# Editing a minibinder against a bS18 acetyltransferase

The target is [ribosomal protein bS18]-alanine N-acetyltransferase from Acholeplasmataceae, possibly just one domain of it.

Target sequence: MIRKASLDDLQTIVDLENKVFGHTLGYAFLKQELLENEFSRMYVYTKNNQIIAYLSYRQIDTNADILNFLVDTPFQNQGIGKSLFEHVLLDMKEDGVNSLVLEVRTSNERAIYFYKKYGATIVTTIKNYYETEDAYMMYMEVK

Starting minibinder: MRRLKAVYKAKPLPDGRDEITVAVLRFDDDGDSPVAVAESSFVGPLMDRRTVNEIFERAREMLEEVEEALQ

Co-folded model of the target and the binder:
């Protein structure tokens, strides 16, 4: 089941960020995003009432910018990320979004391949975006 | 004909503000892969309307500057 995140989800999201990324945006930040940032959109994918994937983005006008997107390690490569991403793309389109921007580590070949399947392309490289690694900035149209 | 488009991204900072980048993308005639041809960054709280206004103002100015350079 894919739904909007709620306050009760935030600690689980923090735990998943630490598990999957090795770091987190933090509970206080996510709470502020959820409750106070009108541009923020946060979605969770649940299975048996357990959050197993999460996607957050910010929308300003017709532009969306993905902040975080993860699938819990045991559930990767099972189409869960695809399902969540496509759900979010449909909601973006309905809200008038036509442009999606995101950043990926230059070493993250799986994520780059995933986004390229939706027509995303690398538009520039951002040096040292991840402290010890560059990022590709990728762009795709939301159709 | 070459087409230009402004896009925006925001990176959260530890102090609760965002580092915001406005970029102008150029699409070539074949439309395959746009590239960033101009970027401008500033810091501000994304929840503040003044920050959003700054994004739009920079986007407009950068689009005009790139268009003039392509003459």
């Amino acid at each position: 089941m894919i739904r909007k995140a709620s306050l009760d989800d935030l600690q689980t999201i923090v735990d998943l960020e630490n598990k999957v990324f090795g770091h987190t945006l933090g509970y206080a930040f996510l709470k502020q995003e959820l409750l106070e940032n009108e541009f923020s959109r946060m979605y969770v994918y649940t299975k048996n009432n357990q959050i197993i994937a999460y996607l957050s983005y910010r929308q300003i006008d017709t532009n969306a910018d993905i902040l975080n997107f993860l699938v819990d390690t045991p559930f990767q490569n099972q189409g869960i990320g695809k399902s969540l991403f496509e759900h979010v793309l449909l909601d973006m389109k309905e809200d008038g979004v036509n442009s999606l921007v995101l950043e990926v580590r230059t070493s993250n070949e799986r994520a780059i391949y995933f986004y390229k399947k939706y027509g995303a392309t690398i538009v520039t490289t951002i040096k040292n975006y991840y402290e010890t690694e560059d990022a590709y900035m990728m762009y795709m149209e939301v159709k | 004909m070459r087409r230009l488009k402004a896009v925006y991204k925001a990176k959260p900072l530890p102090d609760g503000r965002d580092e915001i980048t406005v970029a102008v993308l150029r699409f070539d005639d074949d439309g395959d892969s746009p590239v960033a041809v101009a970027e401008s960054s500033f810091v501000g709280p994304l929840m503040d309307r003044r920050t959003v206004n700054e994004i739009f103002e920079r986007a407009r100015e950068m689009l005009e500057e790139v268009e003039e350079a392509l003459q």

Every structure and binding effect here is a computational prediction, and none has been measured in an experiment.

## 1. P12D

Binder P12, on the first strand, rests against target F29 and L67. Does P12D bind better or worse than the starting design?

Result: Worse; predicted binding drops, and the starting design remains the running best.

The aspartate forms a salt bridge with target R58 and touches target L25 and F29, but leaves L67. The new charge pair probably does not repay the cost of putting a carboxylate in a hydrophobic patch.

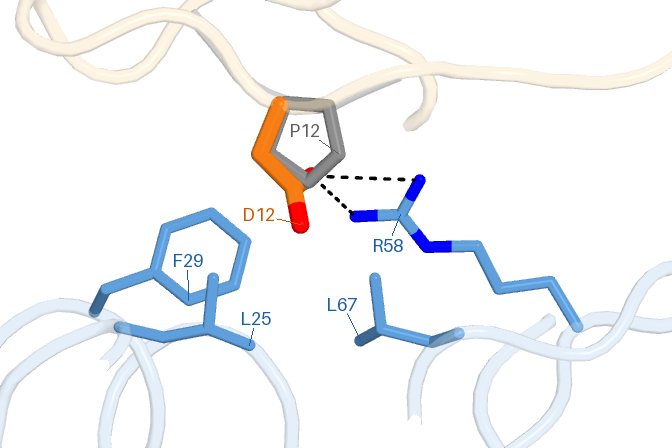
P12D, with the old side chain in gray, the new one in orange and target L25, F29, R58 and L67 in blue. In every panel, a dashed line is a polar contact in that particular model; a bond that most other predictions lack is treated as absent in the text.

## 2. Y8E+L25V+P34L

On the binder's first strand, Y8 touches target N63 and makes a backbone hydrogen bond to it. Binder L25 and P34, on the second and third strands, cover target V123 and Y139. Does Y8E+L25V+P34L help or hurt?

Result: It hurts predicted binding and is dropped.

E8 adds a hydrogen bond to target N63 and reaches I60, while L34 sits against target T121 and Y139. However, V25 only grazes target V123, and binder K5 loses its bond to target S99. Thinner hydrophobic cover may be to blame.

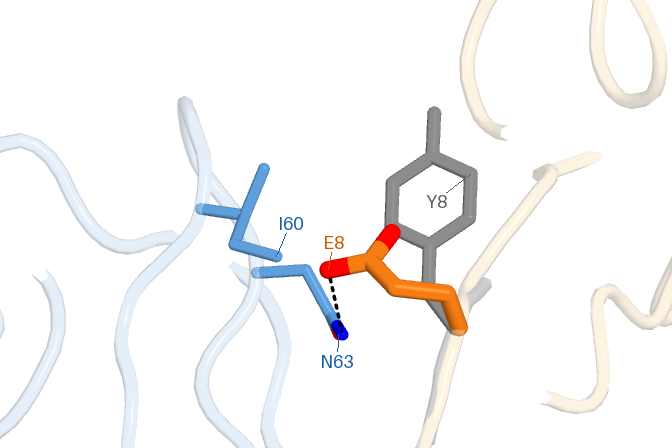
Y8E beside target I60 and N63.

## 3. K5N+A6N+V52I+F56N

On the first strand, binder K5 hydrogen-bonds to target N98 and S99 and leans on Y139, while binder A6 grazes target N63. On the binder's helix, V52 meets target F39 and I60, and F56 meets target I60 and D61. Is K5N+A6N+V52I+F56N likely to be stickier?

Result: No, it is predicted to be far less sticky and is discarded.

I52 keeps the valine's partners, but the asparagines hardly reach the target. Shortening both K5 and F56 plausibly weakens separate parts of the interface at once.

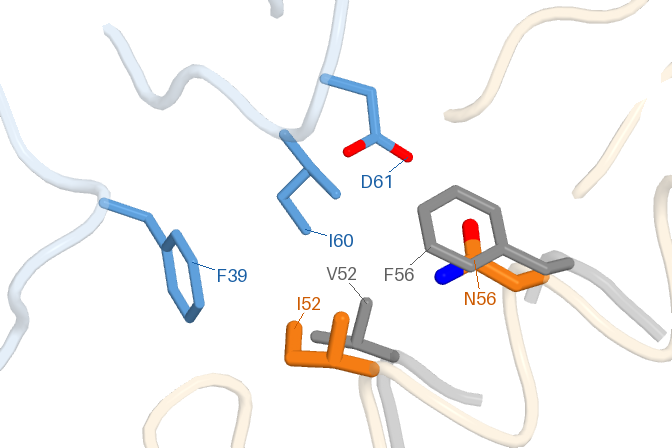
V52I+F56N with target F39, I60 and D61.

## 4. Y8W

Binder Y8 has target N63 as its only steady partner. Is Y8W bad news for binding?

Result: No, good news: predicted binding rises, and this candidate becomes the running best.

Tryptophan keeps the backbone hydrogen bond and spreads across target R58, I60, N63 and D65. As the only edit, it earns the credit. Its broad, flat ring system likely covers surface that tyrosine leaves open.

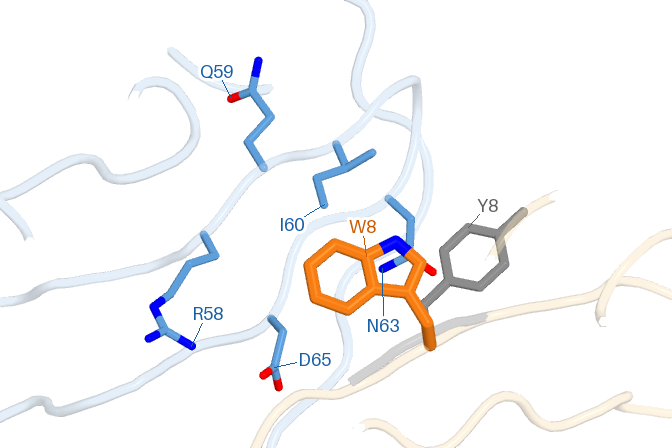
Y8W among target R58, Q59, I60, N63 and D65.

## 5. K5V+A6Q+G16N+E39S

Binder K5 bonds to target N98 and S99. Binder A6, G16 (second strand) and E39 (third strand) just brush target N63, Q32 and T124, respectively. Does K5V+A6Q+G16N+E39S bind better or worse than the running best?

Result: Worse; modelled binding drops, so the edits are left behind.

V5 trades the lysine's hydrogen bonds for contact with target Y139. N16 settles against target Q32 and binder R3 pairs with target E141, while Q6 stays marginal and S39 loses touch. The missing hydrogen bonds may outweigh the gains.

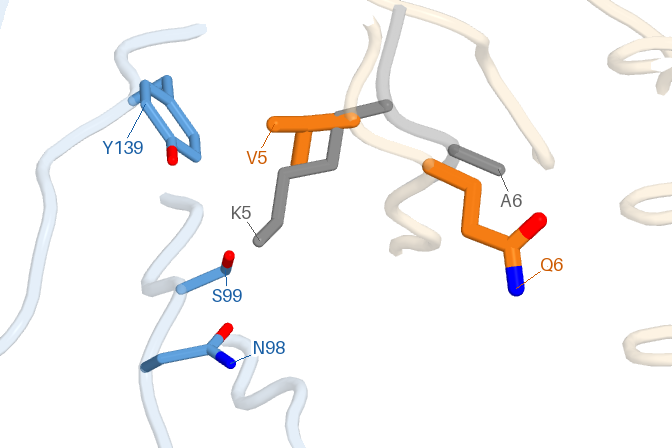
K5V+A6Q with target N98, S99 and Y139.

## 6. K5L+A6E+E39K+L46M

Binder L46, in a loop, lies against target R58 and I60. Binder K5 still bonds to target N98 and S99, with binder A6 and E39 at the fringe. Does K5L+A6E+E39K+L46M help or hurt?

Result: It hurts in the prediction, and the running best stands.

M46 keeps the leucine's partners, K39 hydrogen-bonds to target T124 and T125, and salt bridges appear elsewhere. But L5, now against target Y139, gives up the lysine's bonds, and contacts with target E36 and D61 disappear. Losing K5 is again a reasonable suspect.

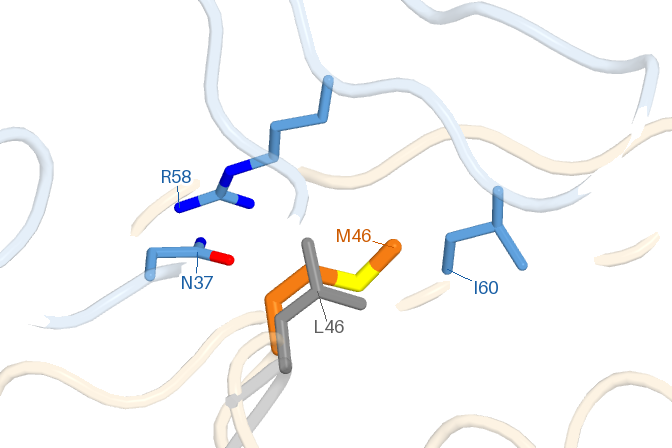
L46M near target N37, R58 and I60.

## 7. D18K+P34E+L46T

Binder D18, on the second strand, forms a salt bridge with target R58. Binder P34 touches target V123 and Y139, and binder L46 touches target R58 and I60. Is D18K+P34E+L46T likely to make the binder stickier?

Result: No, it is computed to be much less sticky and is set aside.

K18 turns to target F29 and E33, E34 hydrogen-bonds to target T121, and T46 only skims target Q32. Target R58 loses its salt bridge and its packing with binder positions 8 and 46. Dismantling that cluster probably costs more than the new polar contacts return.

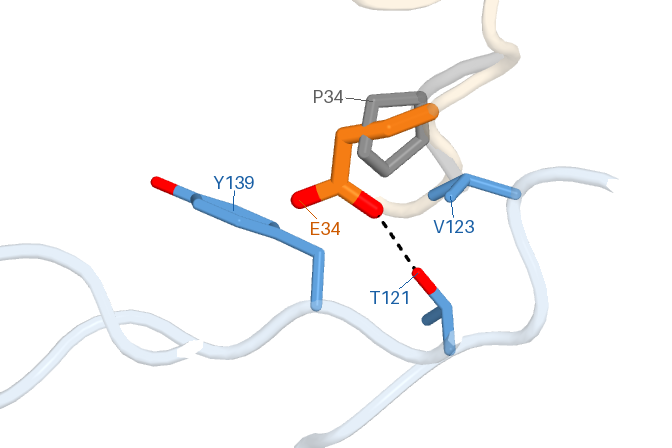
P34E with target T121, V123 and Y139.

## 8. R3F+L25M+F27K

Binder R3, in a loop, brushes target E141. On the binder's second strand, L25 covers target V123 and Y139, and F27 also meets that tyrosine. Is R3F+L25M+F27K bad news?

Result: Yes, predicted binding suffers, and nothing is kept.

M25 holds the same partners, but neither F3 nor K27 makes lasting contact. The simplest reading is that target Y139 benefits from an aromatic neighbor, a role lysine cannot fill.

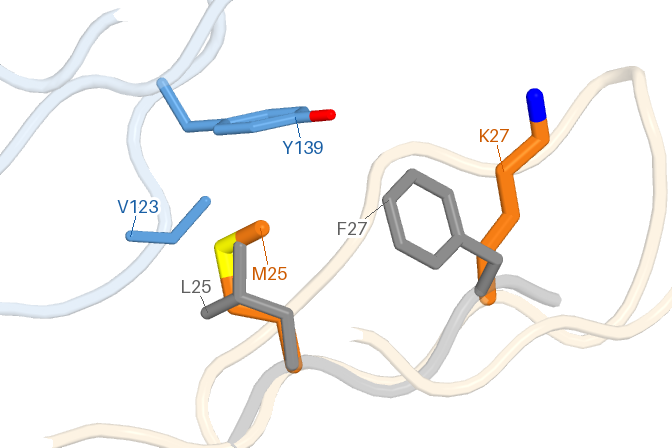
L25M+F27K beside target V123 and Y139.

## 9. L25M+P34M+A36P+E39Q

Binder A36, on the third strand, shares a backbone hydrogen bond with target V123 and touches T124. Binder L25 and P34 cover target V123 and Y139, and binder E39 grazes target T124. Does L25M+P34M+A36P+E39Q bind better or worse?

Result: Far worse; predicted binding drops steeply, and the running best stays.

Proline has no backbone NH to donate, and the bond to target V123 disappears. Each methionine keeps only part of the old packing, Q39 remains peripheral, and binder W8 loses target R58, I60 and D65. Broken strand pairing is a likely cause, though it is not tested alone.

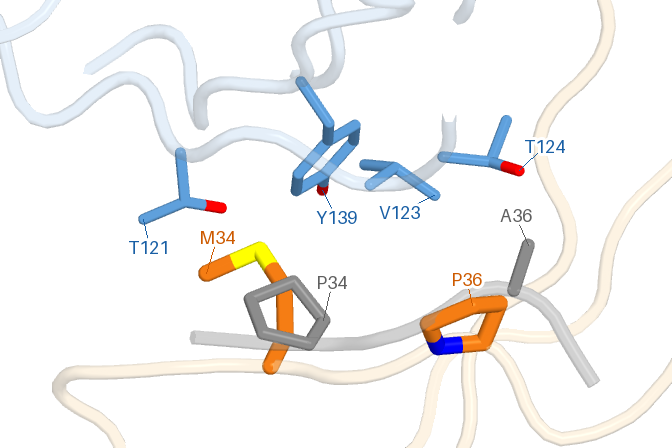
P34M+A36P with target T121, V123, T124 and Y139.

## 10. K5H+A10K+G16T+L46I

Binder A10, on the first strand, makes a backbone hydrogen bond to target D65. The binder's K5 bonds to target N98 and S99, its G16 brushes target Q32, and its L46 meets target R58 and I60. Does K5H+A10K+G16T+L46I help or hurt?

Result: It hurts modelled binding badly and goes no further.

K10 forms a salt bridge with target D65 and lies on R58 and I60, while binder W8 loses target R58 and D65. This suggests the lysine competes for the tryptophan's space. H5 also loses target N98, and I46 loses target R58.

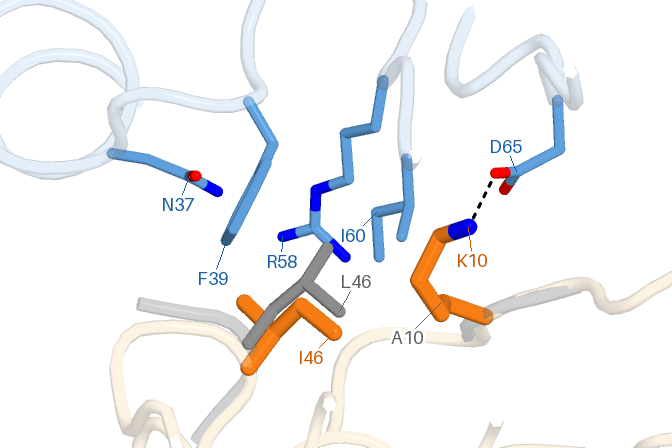
L46I+A10K among target N37, F39, R58, I60 and D65.

## 11. D29P+V35E+F56L

Binder D29, in a loop, has no stable partner, and V35, on the third strand, grazes target V123. Binder F56 rests on target I60 and D61. Is D29P+V35E+F56L likely to be stickier?

Result: No, predicted binding is about unchanged, and the candidate is not adopted.

P29 and E35 stay largely out of the interface. L56 only brushes target D61, while binder W8 picks up target Q59. The aromatic ring at position 56 appears dispensable here.

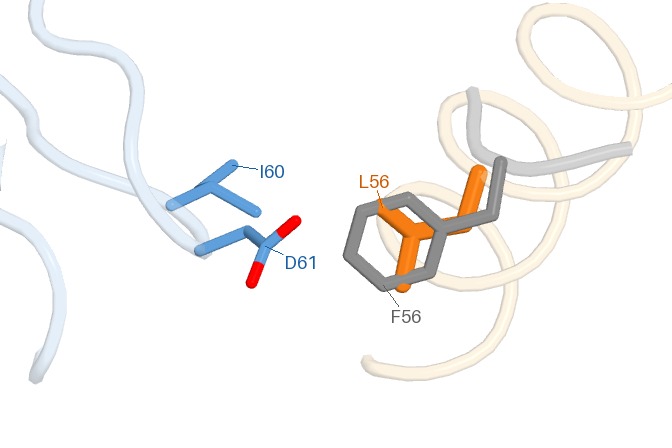
F56L beside target I60 and D61.

## 12. K9F+P34A+V35E

Binder K9, on the first strand, lies along target E103, I126 and M137. Binder P34 covers target V123 and Y139, and binder V35 is peripheral. Is K9F+P34A+V35E bad news for binding?

Result: No, good news: computed binding rises, and all three edits join the running best.

F9 keeps the lysine's partners and adds target D65, V101 and Y129. A34 makes only glancing contacts, E35 changes little, and binder R3 gains a salt bridge with target E141. A ring filling a largely hydrophobic pocket is the likeliest explanation, although no candidate isolates it.

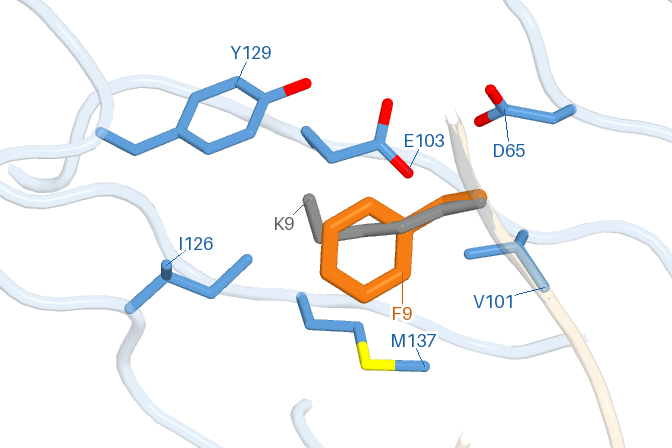
K9F among target D65, V101, E103, I126, Y129 and M137.

## 13. R3F+F9W+K11P+A23L

Binder R3 now pairs with target E141, and binder F9 fills its pocket. On the same strand as F9, K11 rests on target Y129 and hydrogen-bonds to its backbone. Binder A23, on the second strand, skims target M137. Does R3F+F9W+K11P+A23L bind better or worse?

Result: Far worse; predicted binding falls sharply, and the edits are dropped.

W9 keeps the pocket contacts and bonds to target E103, and L23 reaches target M137. However, F3 loses the salt bridge, P11 loses the hydrogen bond, and binder W8 leaves target R58 and D65. The proline or the added bulk may distort the first strand.

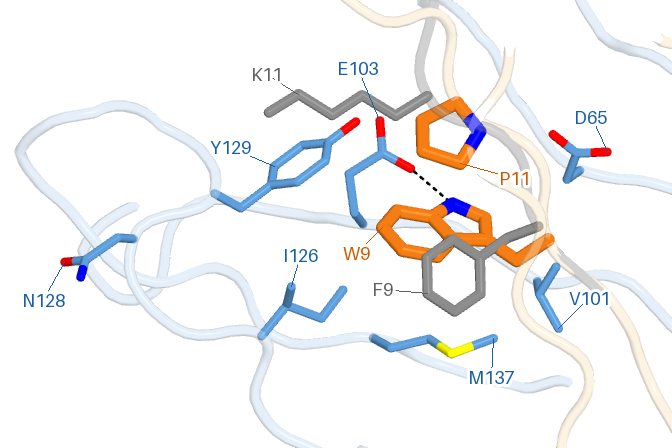
F9W+K11P with target residues including E103, I126, Y129 and M137.

## 14. W8Y

Binder W8 spans target R58, I60, N63 and D65. Does restoring tyrosine with W8Y help or hurt?

Result: It hurts predicted binding, so W8 stays.

Tyrosine hydrogen-bonds to the backbone of target I60 and N63 but gives up R58 and D65. As in candidate 4, broad coverage seems to be what this site rewards.

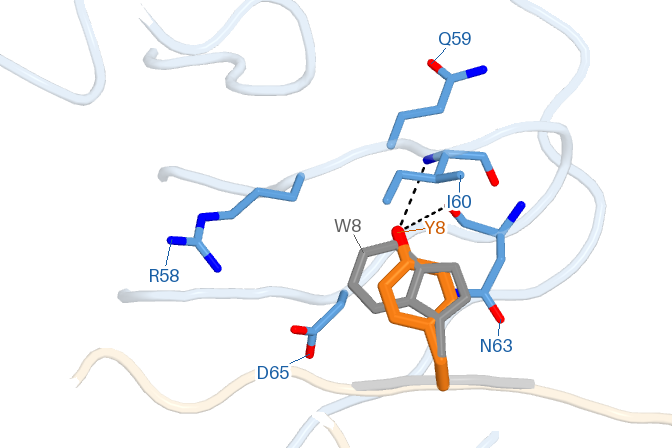
W8Y among target R58, Q59, I60, N63 and D65.

## 15. E39L+M47R+V52A+F56L

Binder M47, in a loop, touches target Q32, E36 and N37. The binder's V52 meets target F39 and I60, its F56 meets target I60 and D61, and its E39 grazes target T124. Is E39L+M47R+V52A+F56L likely to be stickier?

Result: Yes, it is predicted to be stickier and becomes the running best.

R47 and A52 keep their predecessors' partners, L56 retains target D61, and L39 has no lasting contact. Binder R49 now rests on target E38. Arginine might suit this acidic stretch, but the contacts do not clearly explain the gain.

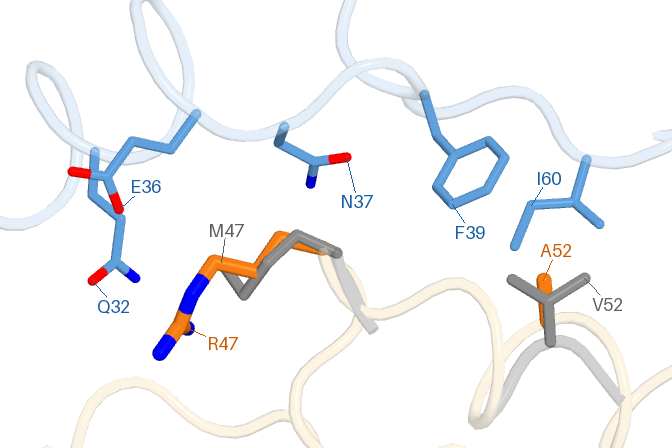
M47R+V52A with target Q32, E36, N37, F39 and I60.

## 16. R47T

Binder R47 lies against target Q32, E36 and N37. Is R47T bad news?

Result: No, it is neutral news: predicted binding is about the same, and R47 stays.

Threonine touches the same residues. Target I60 exchanges binder L46 for L56, and binder V7 reaches target N63. Positive charge at position 47 therefore seems unnecessary, which weakens the charge explanation for candidate 15.

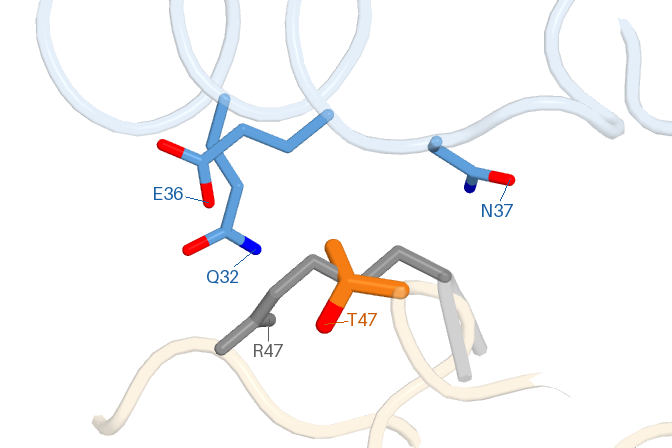
R47T beside target Q32, E36 and N37.

## 17. V43I

Binder V43, on the third strand, has no regular partner on the target. Does V43I bind better or worse?

Result: Neither; modelled binding is about the same, and valine stays.

Isoleucine also sits clear of the target, so this conservative edit probably has little to influence.

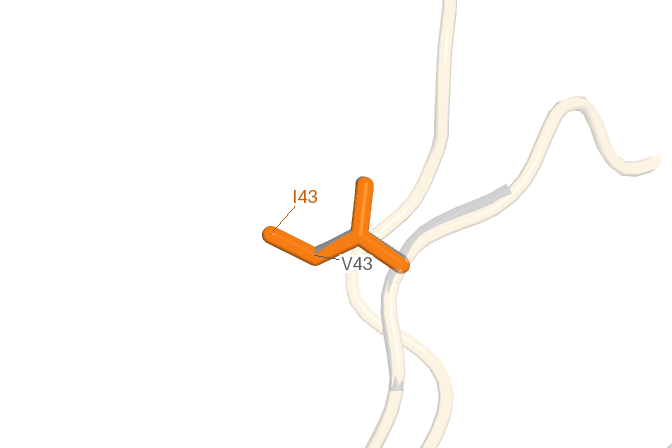
V43I, with no target residue near enough to draw.

## What this target wants

The overall best is candidate 15, which carries Y8W+K9F+P34A+V35E+E39L+M47R+V52A+F56L. It is predicted to bind far better than the starting design, with a confidently modelled interface.

Final sequence: MRRLKAVWFAKPLPDGRDEITVAVLRFDDDGDSAEAVALSSFVGPLRDRRTANEILERAREMLEEVEEALQ

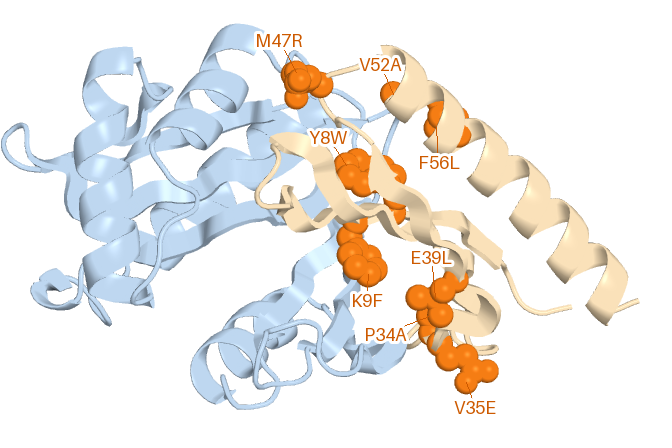
The final complex, with the target in pale blue, the binder in pale orange and side chains that differ from the start as orange spheres.

The predictions favor a binder whose first strand carries aromatic anchors. The firmest evidence is for tryptophan at position 8, covering the target surface around R58, I60 and D65. Phenylalanine at position 9 appears to suit the pocket lined by target V101, I126, Y129 and M137.

Around these anchors, the favored designs keep hydrogen bonds from binder K5 to target N98 and S99 and from binder K11 to target Y129, plus the salt bridge between binder D18 and target R58. Small residues at binder positions 10 and 36 supply backbone bonds. Binder P12, L25, F27 and L46 provide hydrophobic cover, while positions 47, 52 and 56 accept some variety.

The predictions disfavor aspartate at binder position 12 and tyrosine in place of W8. Less certainly, because the edits come in groups, they argue against prolines at 11 or 36, a long side chain at 10, replacing K5 or F27, and stripping away the partners of target R58. Several candidates gain salt bridges and still lose predicted binding, so the safer course is to preserve packing and existing hydrogen bonds before adding charge pairs.